The target was a STAS-like domain-containing protein from Conexibacter.

Target sequence: MGVSTTHTTIRPADLFGPVLVGRDEAADLRRDVEQRVEAGERVVFDFSGVVALAPSFADELLAKLPPHALDGGKVAVEHLDRSSSGLVEMAISRRR

Starting nanobody sequence: QVQLVESGGGLVQAGGSLRLSCAASGFTSSSEVVYWYRQAPGKEREWVAAIILGSDTIRYADSVKGRFTISRDNAKNTVYLQMNSLKPEDTAVYYCNVVVEDDNGEFYKYWGQGTQVTVSA

A model of the two together, with the target as the first chain:
Amino acid sequence: MGVSTTHTTIRPADLFGPVLVGRDEAADLRRDVEQRVEAGERVVFDFSGVVALAPSFADELLAKLPPHALDGGKVAVEHLDRSSSGLVEMAISRRR
Amino acid sequence: QVQLVESGGGLVQAGGSLRLSCAASGFTSSSEVVYWYRQAPGKEREWVAAIILGSDTIRYADSVKGRFTISRDNAKNTVYLQMNSLKPEDTAVYYCNVVVEDDNGEFYKYWGQGTQVTVSA
Repeated sequence: MGVSTTHTTIRPADLFGPVLVGRDEAADLRRDVEQRVEAGERVVFDFSGVVALAPSFADELLAKLPPHALDGGKVAVEHLDRSSSGLVEMAISRRR
Repeated sequence: QVQLVESGGGLVQAGGSLRLSCAASGFTSSSEVVYWYRQAPGKEREWVAAIILGSDTIRYADSVKGRFTISRDNAKNTVYLQMNSLKPEDTAVYYCNVVVEDDNGEFYKYWGQGTQVTVSA
């Protein structure tokens, strides 16, 4: 509680528009987030405005994150619809 | 394979207008979204506008809202970008891009060759 850390909200739809596809875009964003987490930042992905999320994009962006980033609470995910949430959870579990 | 040809670019003074066209040889039932992207020299490619074909839902990047309008003509398999109140920072190569869903539910992007827009002060 008393330790101040930088908190960043990233809205993928603002970066890539309403349909999230493409492993290259996802990989670039994941690498930036990994650097931020290593620097002590907390990151929230806000998926507001996303109409569709490809399984490959979710895998590259989220499932490939180091487990300590997601399980340790350094990276959080908000505002996914139900089908996308299930897809993300399955992609992560397959890599654990 | 979808093939895309952009046209309508050119040189225009600030405050002017251009209309870009994206003619496709195959907007199919599997085509889900048409985007306009742009890339300025030395900068990353950024999305500008999107039309979701099934619902005709339209989205714009904040930098172009109120100035640009995306539309389509289904009879001609063509999507347009009307660009008004152009500014020098709109100078870029403009690409149309089609998002297609395959049989496995994966989305892929197909790109045109691009058309140059240059806005002079």

However plausible, the structures and binding effects described here were computed, not measured.

## Design 1

Tyr35Arg in CDR1 and Glu106Asn in CDR3 weakened the modelled interaction relative to the reference (the best design so far, initially the starting nanobody). Binder Tyr35 had hydrogen-bonded to the backbone of target Phe16 and Val19 and rested against the intervening Gly17 and Pro18, while binder Glu106 had hydrogen-bonded to target Ser56. The variant could not be placed reliably on the target. A flexible, charged arginine may be a poor substitute for a ring lying along this loop, although neither edit was isolated.

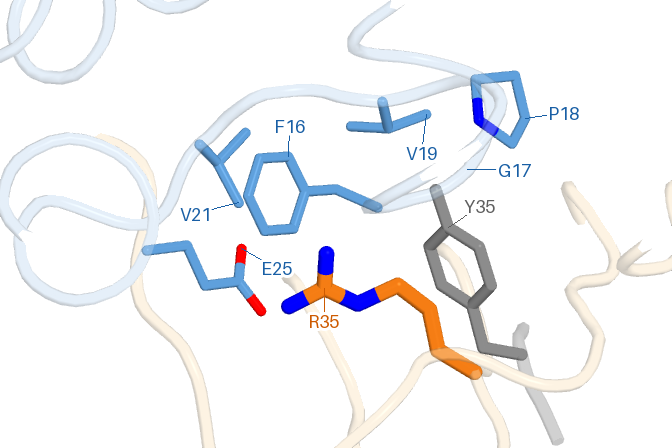
Tyr35Arg is shown with the old side chain in gray, the new one in orange, and target Phe16, Gly17, Pro18, Val19, Val21 and Glu25 in blue. Throughout, dashed lines are the polar contacts of just the one model drawn; the text counts only contacts that most of the models share.

## Design 2

With Val33Ala alone, in CDR1, the nanobody was predicted to bind worse than the reference. The valine had made a hydrophobic contact with target Val19, and no dependable binding geometry emerged after the edit. Trimming the side chain to a methyl group probably removed packing that was useful in the context of the starting sequence.

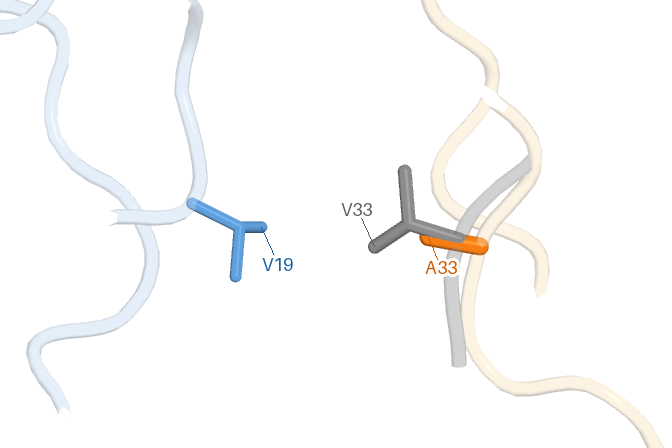
Val33Ala is shown beside target Val19, with the variant overlaid on the reference pose.

## Design 3

Arg59Gln in CDR2, combined with Gly105Glu and Lys109Pro in CDR3, came out behind in the prediction. Binder Arg59 had lain against target Pro18, whereas binder Gly105 had made no lasting contact. Binder Lys109 had touched target Val21 and formed a salt bridge with target Glu25. The variant's position was uncertain. Losing a glycine and adding a proline both restrict the backbone, so a reshaped CDR3 was one possible cause.

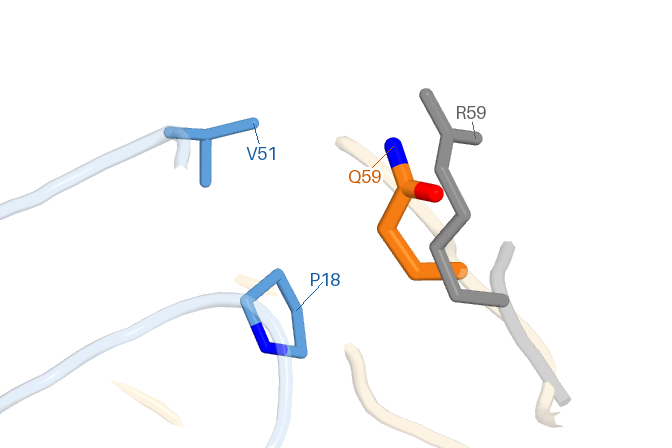
Arg59Gln is shown with target Pro18 and Val51.

## Design 4

The modelled interaction became weaker with Tyr35Arg, Ala50Gly and Val99Thr, one edit in each CDR. In the reference, binder Tyr35 and Ala50 both met target Pro18, and binder Val99 met target Val21. The new contacts could not be established. Each edit removed nonpolar surface or added polarity, which may have suited these hydrophobic target residues poorly.

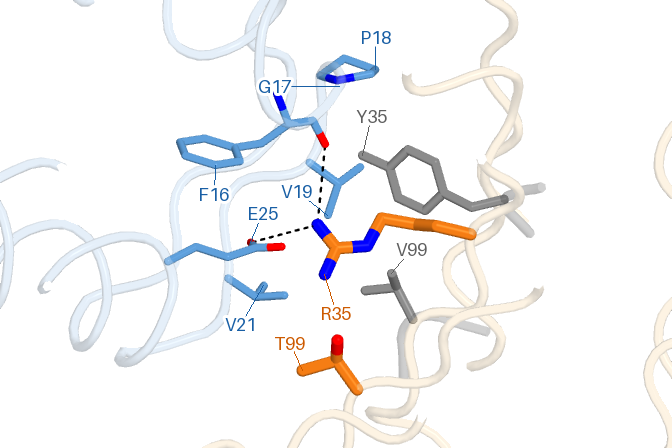
Tyr35Arg and Val99Thr are shown with target Phe16 to Val19, Val21 and Glu25.

## Design 5

Pairing Tyr35Arg with Ala50Phe made the nanobody less likely to bind, by the model. Both original residues had bordered target Pro18, and the variant had no well-defined placement. The phenylalanine evidently did not compensate for the loss of the tyrosine ring and its hydrogen bonds, and it may have crowded a site previously filled by a methyl group.

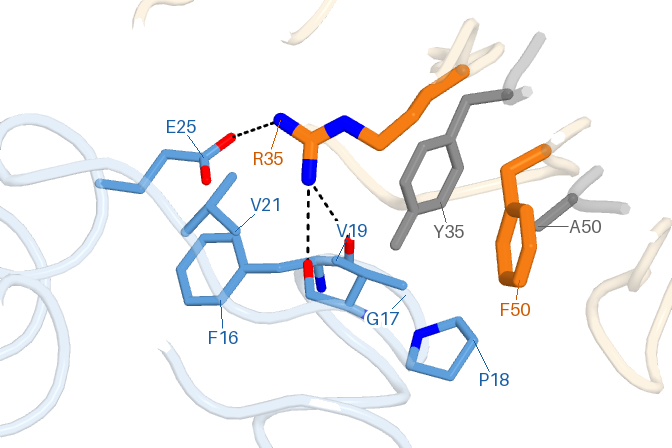
Tyr35Arg and Ala50Phe are shown with target Phe16 to Val19, Val21 and Glu25.

## Design 6

The single edit Lys109Phe fell behind the reference in the prediction. The lysine had combined packing against target Val21 with a salt bridge to target Glu25, whereas no trustworthy contacts could be assigned to phenylalanine. Hydrophobicity alone seemed insufficient here, suggesting a preference for a long, flexible side chain with a positively charged tip.

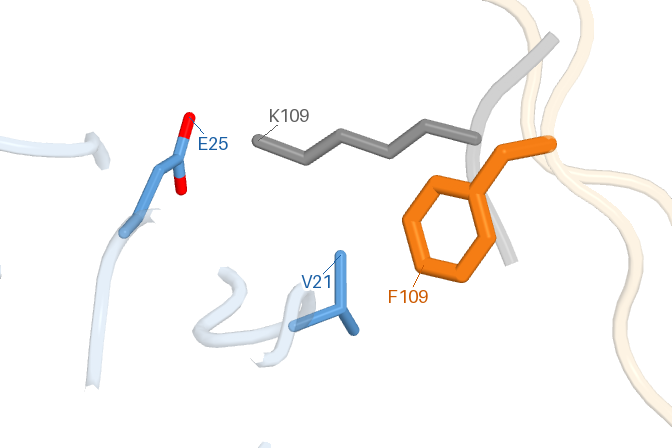
Lys109Phe is shown near target Val21 and Glu25, with the variant overlaid on the reference pose.

## Design 7

A design carrying Val33Ile, Tyr35Phe and Arg59Ile was predicted to bind worse. Binder Val33 had contacted target Val19, and binder Arg59 had contacted target Pro18, but the edited complex was too uncertain to interpret. Phenylalanine retains the ring of binder Tyr35 without the hydroxyl that can hydrogen-bond to the target backbone. That loss plausibly contributed, although it could not be separated from the other edits.

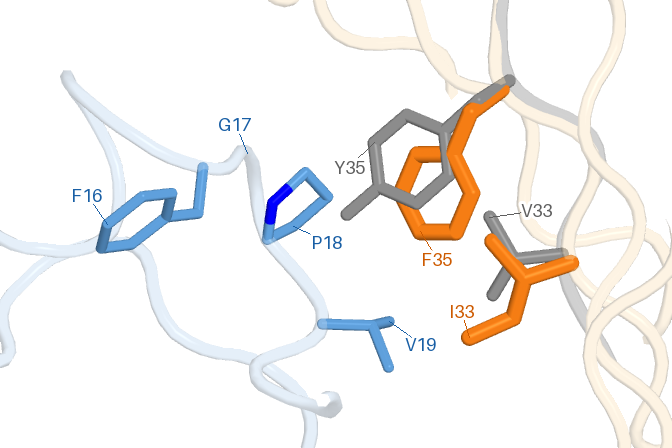
Tyr35Phe and Val33Ile are shown with target Phe16 to Val19, superimposed on the reference pose.

## Design 8

Together, Tyr35Asp, Ile52Pro and Glu106Thr gave a weaker modelled interaction. They replaced the tyrosine bonded to the target backbone, a CDR2 isoleucine that had touched target Val51, and the glutamate bonded to target Ser56. No convincing arrangement was found for the variant. The shorter side chains may have failed to reach their partners, and proline may also have distorted CDR2.

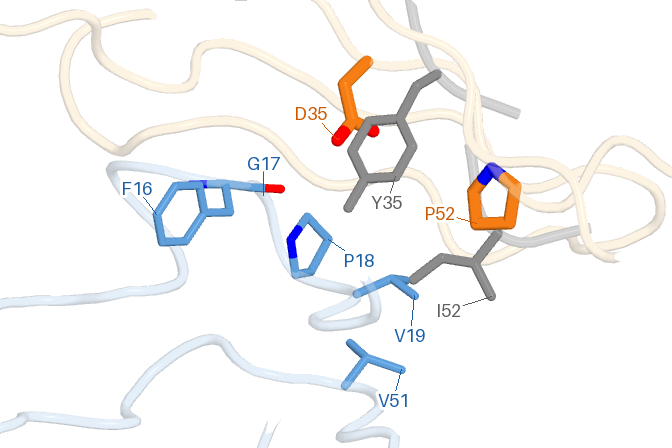
Tyr35Asp and Ile52Pro are shown with target Phe16 to Val19 and Val51.

## Design 9

On its own, Arg59Ile left the nanobody less likely to bind, by the model. The arginine had rested against target Pro18 without a salt bridge, yet a hydrophobic replacement left the binding mode unresolved. The shorter, branched isoleucine perhaps lacked the reach or flexibility to lie along the proline ring.

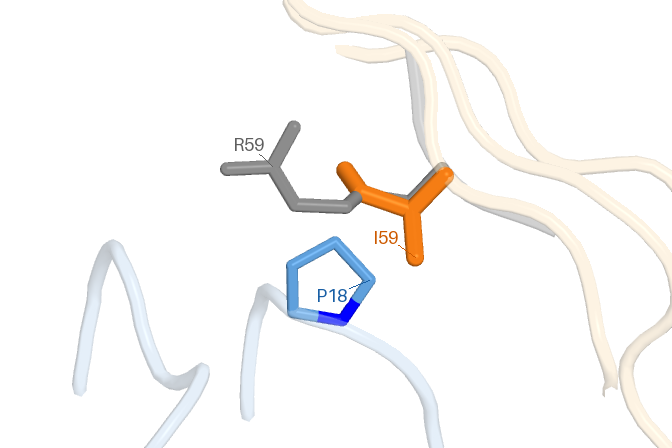
Arg59Ile is shown beside target Pro18, with the variant superimposed on the reference pose.

## Design 10

Tyr35Asn, with no accompanying edit, came out behind in the prediction. The tyrosine had covered target Gly17 and Pro18 while bonding to the backbone on either side, and the asparagine variant could not be positioned with confidence. Asparagine can also form hydrogen bonds, so the result suggested that the length and aromatic surface of tyrosine mattered.

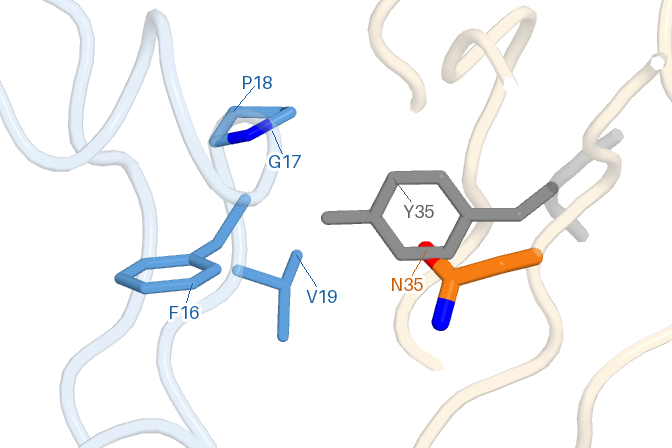
Tyr35Asn is shown with target Phe16, Gly17, Pro18 and Val19.

## Design 11

Predicted binding worsened with Ala50Ile, Phe107Ile and Lys109Asp, so the starting nanobody remained the reference. Binder Ala50 had sat against target Pro18, and binder Phe107, in CDR3, against target Val21 and Ala54. The variant yielded no reliable contacts. Aspartate placed a negative charge where lysine had paired with target Glu25, making repulsion a possible cause, alongside added bulk at binder position 50 and the loss of the ring at 107.

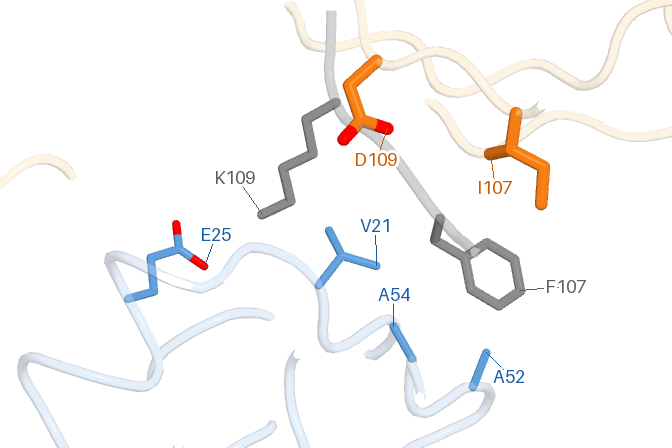
Phe107Ile and Lys109Asp are shown with target Val21, Glu25, Ala52 and Ala54, overlaid on the reference pose.

## Design 12

Val33Ala, Phe107Tyr and Lys109Arg together strengthened the modelled interaction, and all three were carried into the new reference. Binder Ala33 only grazed target Val19. Binder Tyr107 kept the aromatic contacts with target Val21 and Ala54 and also reached target Pro55. Binder Arg109 stayed against target Val21 but lacked the salt bridge to target Glu25. Since Val33Ala alone had been unfavorable, the CDR3 edits probably offset or altered its effect, although this design did not separate their contributions.

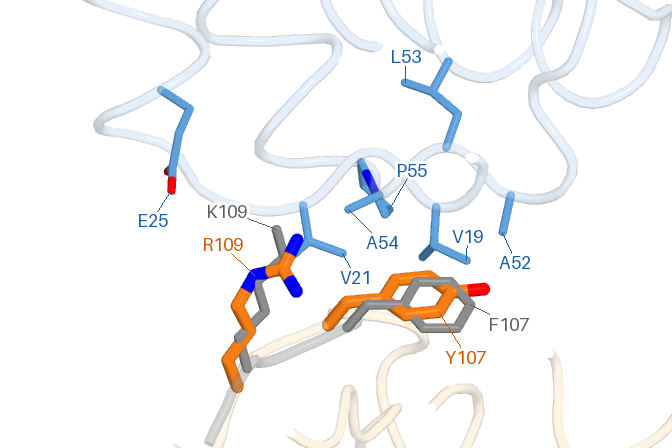
Phe107Tyr and Lys109Arg are shown with target Val19, Val21, Glu25 and Ala52 to Pro55.

## Design 13

The reversion Arg109Lys was predicted to bind worse than the new reference, and arginine was retained. Lysine preserved the contact with target Val21 and restored the salt bridge with target Glu25, so the contacts did not explain the outcome. The comparison nevertheless isolated a preference for arginine in this background, and showed that an added salt bridge need not improve a design.

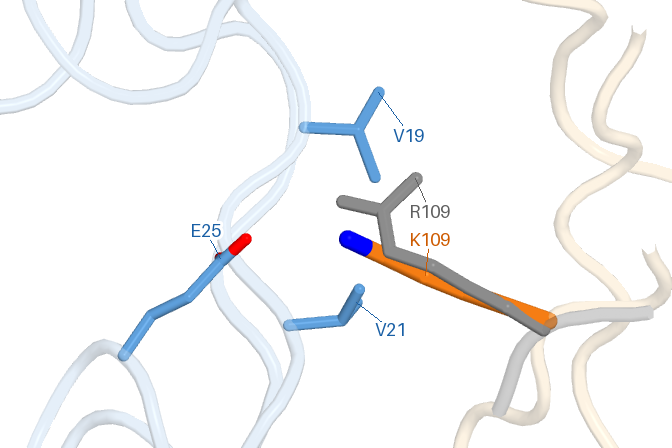
Arg109Lys is shown with target Val19, Val21 and Glu25.

## Design 14

The combination of Tyr35Val, Arg59Trp and Tyr107Ala came out far behind in the prediction. Binder Tyr35 and Arg59 had engaged the target loop around Pro18, while binder Tyr107 had spanned target Val21, Ala54 and Pro55. The model found no clear way to dock the variant. Removing aromatic rings from both parts of the interface may explain the size of the drop, and the role of the bulky tryptophan remained unknown.

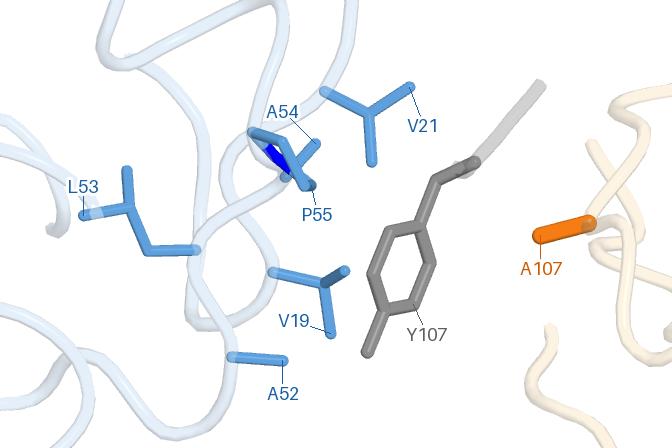
Tyr107Ala is shown with target Val19, Val21 and Ala52 to Pro55, overlaid on the reference pose.

## Design 15

Three adjacent CDR3 edits, Tyr107Phe, Tyr108Arg and Arg109Phe, made the modelled interaction much weaker. All three original residues had met target Val21, although binder Tyr108 only marginally, and their replacements could not be located reliably. Tyr107Phe conserved the ring, so the other edits seemed likelier causes, particularly as phenylalanine at binder position 109 had already been unfavorable alone.

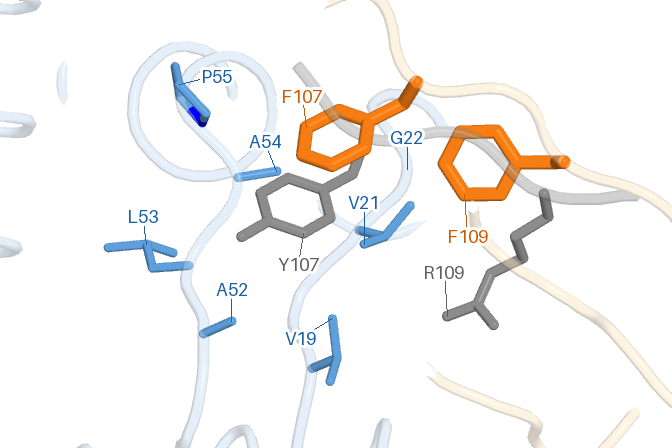
Tyr107Phe and Arg109Phe are shown with target Val19, Val21, Gly22 and Ala52 to Pro55, superimposed on the reference pose.

## Design 16

With Tyr107Gln and Arg109Phe, the nanobody was much less likely to bind, by the model. The edits removed both the ring lying across target Val21, Ala54 and Pro55 and the arginine beside target Val21, and the resulting complex was poorly defined. A ring at binder position 109 apparently could not stand in for one at 107.

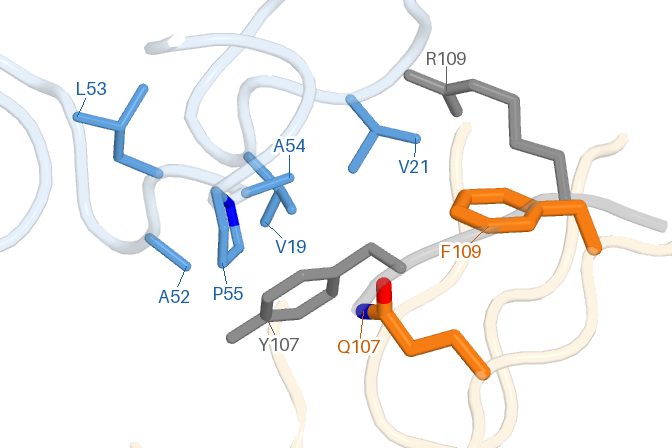
Tyr107Gln and Arg109Phe are shown with target Val19, Val21 and Ala52 to Pro55, overlaid on the reference pose.

## Design 17

The design with Tyr35Phe, Tyr107Pro and Arg109Tyr was predicted to bind far worse, leaving Design 12 as the reference. Binder position 35 lost the hydroxyl suited to the backbone of target Phe16 and Val19, and both main CDR3 partners of target Val21 were replaced. No credible binding geometry remained. Proline may additionally have bent CDR3, but the loss could not be assigned to any one edit.

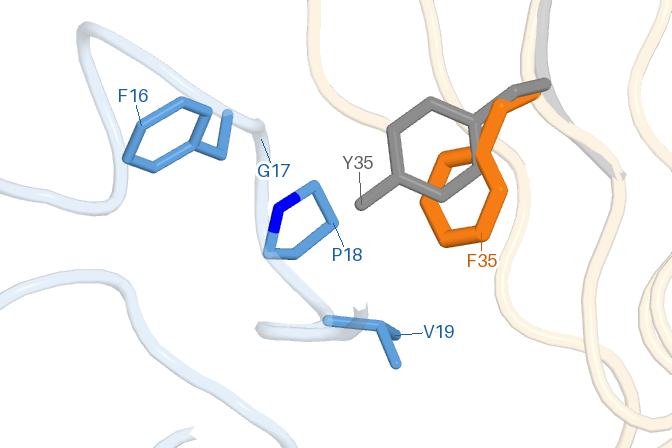
Tyr35Phe is shown with target Phe16 to Val19, superimposed on the reference pose.

## Design 18

Asn104Asp and Tyr107Phe, both in CDR3, came out ahead in the prediction and were kept in the reference. Binder residue 104 had no persistent contact with the target before or after the edit. The restored binder Phe107 maintained the contacts with target Val21, Ala54 and Pro55 and added target Ala52. This nonpolar patch therefore appeared not to need the tyrosine hydroxyl. The gain may have reflected better ring packing, an indirect effect of the aspartate on CDR3, or both.

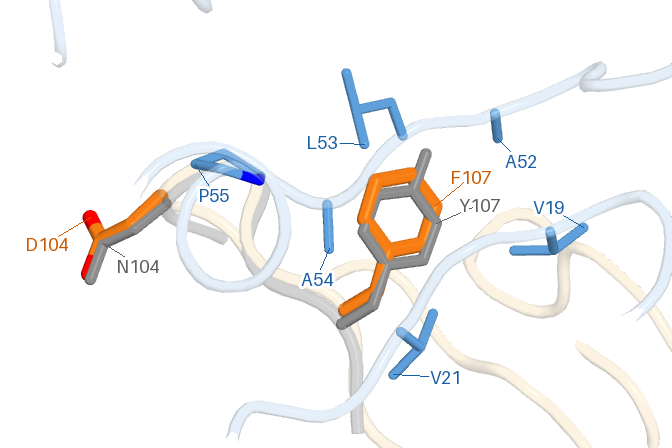
Tyr107Phe and Asn104Asp are shown with target Val19, Val21 and Ala52 to Pro55.

## Design 19

The single CDR1 edit Glu32Tyr made the modelled interaction stronger and was retained. The glutamate had only brushed target Val19, Val51 and Ala52, whereas the tyrosine settled against Val19 and Ala52. An aromatic ring probably suited this hydrophobic surface better than a carboxylate. Elsewhere, binder Glu106 gained contact with target Pro55, and binder Arg109 formed a hydrogen bond to the backbone of target Val19, while binder Ile52 lost a contact with target Pro18. Part of the benefit may thus have come from adjustments across the interface.

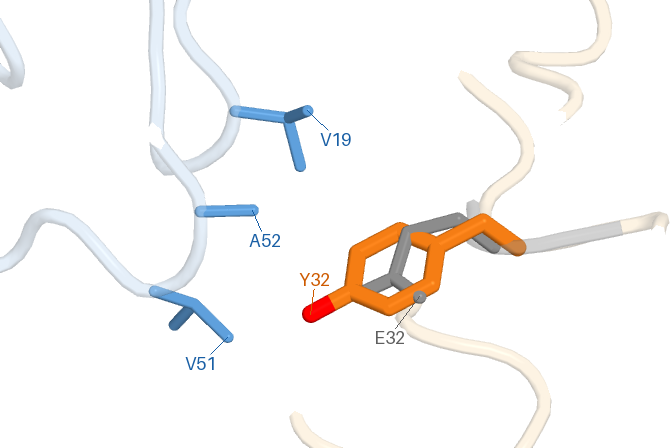
Glu32Tyr is shown with target Val19, Val51 and Ala52.

## Final design and target preferences

Design 19 was the best overall and was predicted to bind far better than the starting nanobody, with a confidently modelled interface. It carried Glu32Tyr, Val33Ala, Asn104Asp and Lys109Arg, position 107 having returned to phenylalanine.

Final nanobody sequence: QVQLVESGGGLVQAGGSLRLSCAASGFTSSSYAVYWYRQAPGKEREWVAAIILGSDTIRYADSVKGRFTISRDNAKNTVYLQMNSLKPEDTAVYYCNVVVEDDDGEFYRYWGQGTQVTVSA

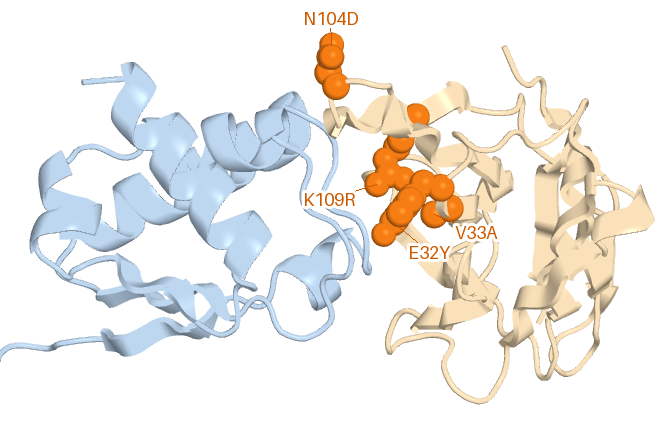
The whole final complex is shown with the target in pale blue, the binder in pale orange, and side chains that differ from the start as orange spheres.

The predictions favored a binder that covered the target's nonpolar loop residues while hydrogen-bonding to the nearby backbone. Around target Pro18, this meant binder Tyr35 with its ring and hydroxyl, the small Ala50 and the long Arg59. The binder's framework residue Trp47, which was never edited, also lay against target Phe16 to Pro18 and bonded to the backbone of target Asp14.

Across target Val19, Val21, Ala52 and Ala54, the predictions favored the binder's aromatic Tyr32 and Phe107, together with arginine over lysine or phenylalanine at position 109. Binder Glu106 supplied hydrogen bonds to target Ser56, although its value, like that of binder Ala50 and Phe107, was never tested in isolation.

By the model, the edits to avoid were replacing binder Tyr35, shortening Arg59 to isoleucine, removing the ring at position 107 and giving up the positively charged side chain at 109. Every design containing one of these came out behind, although many also carried other edits.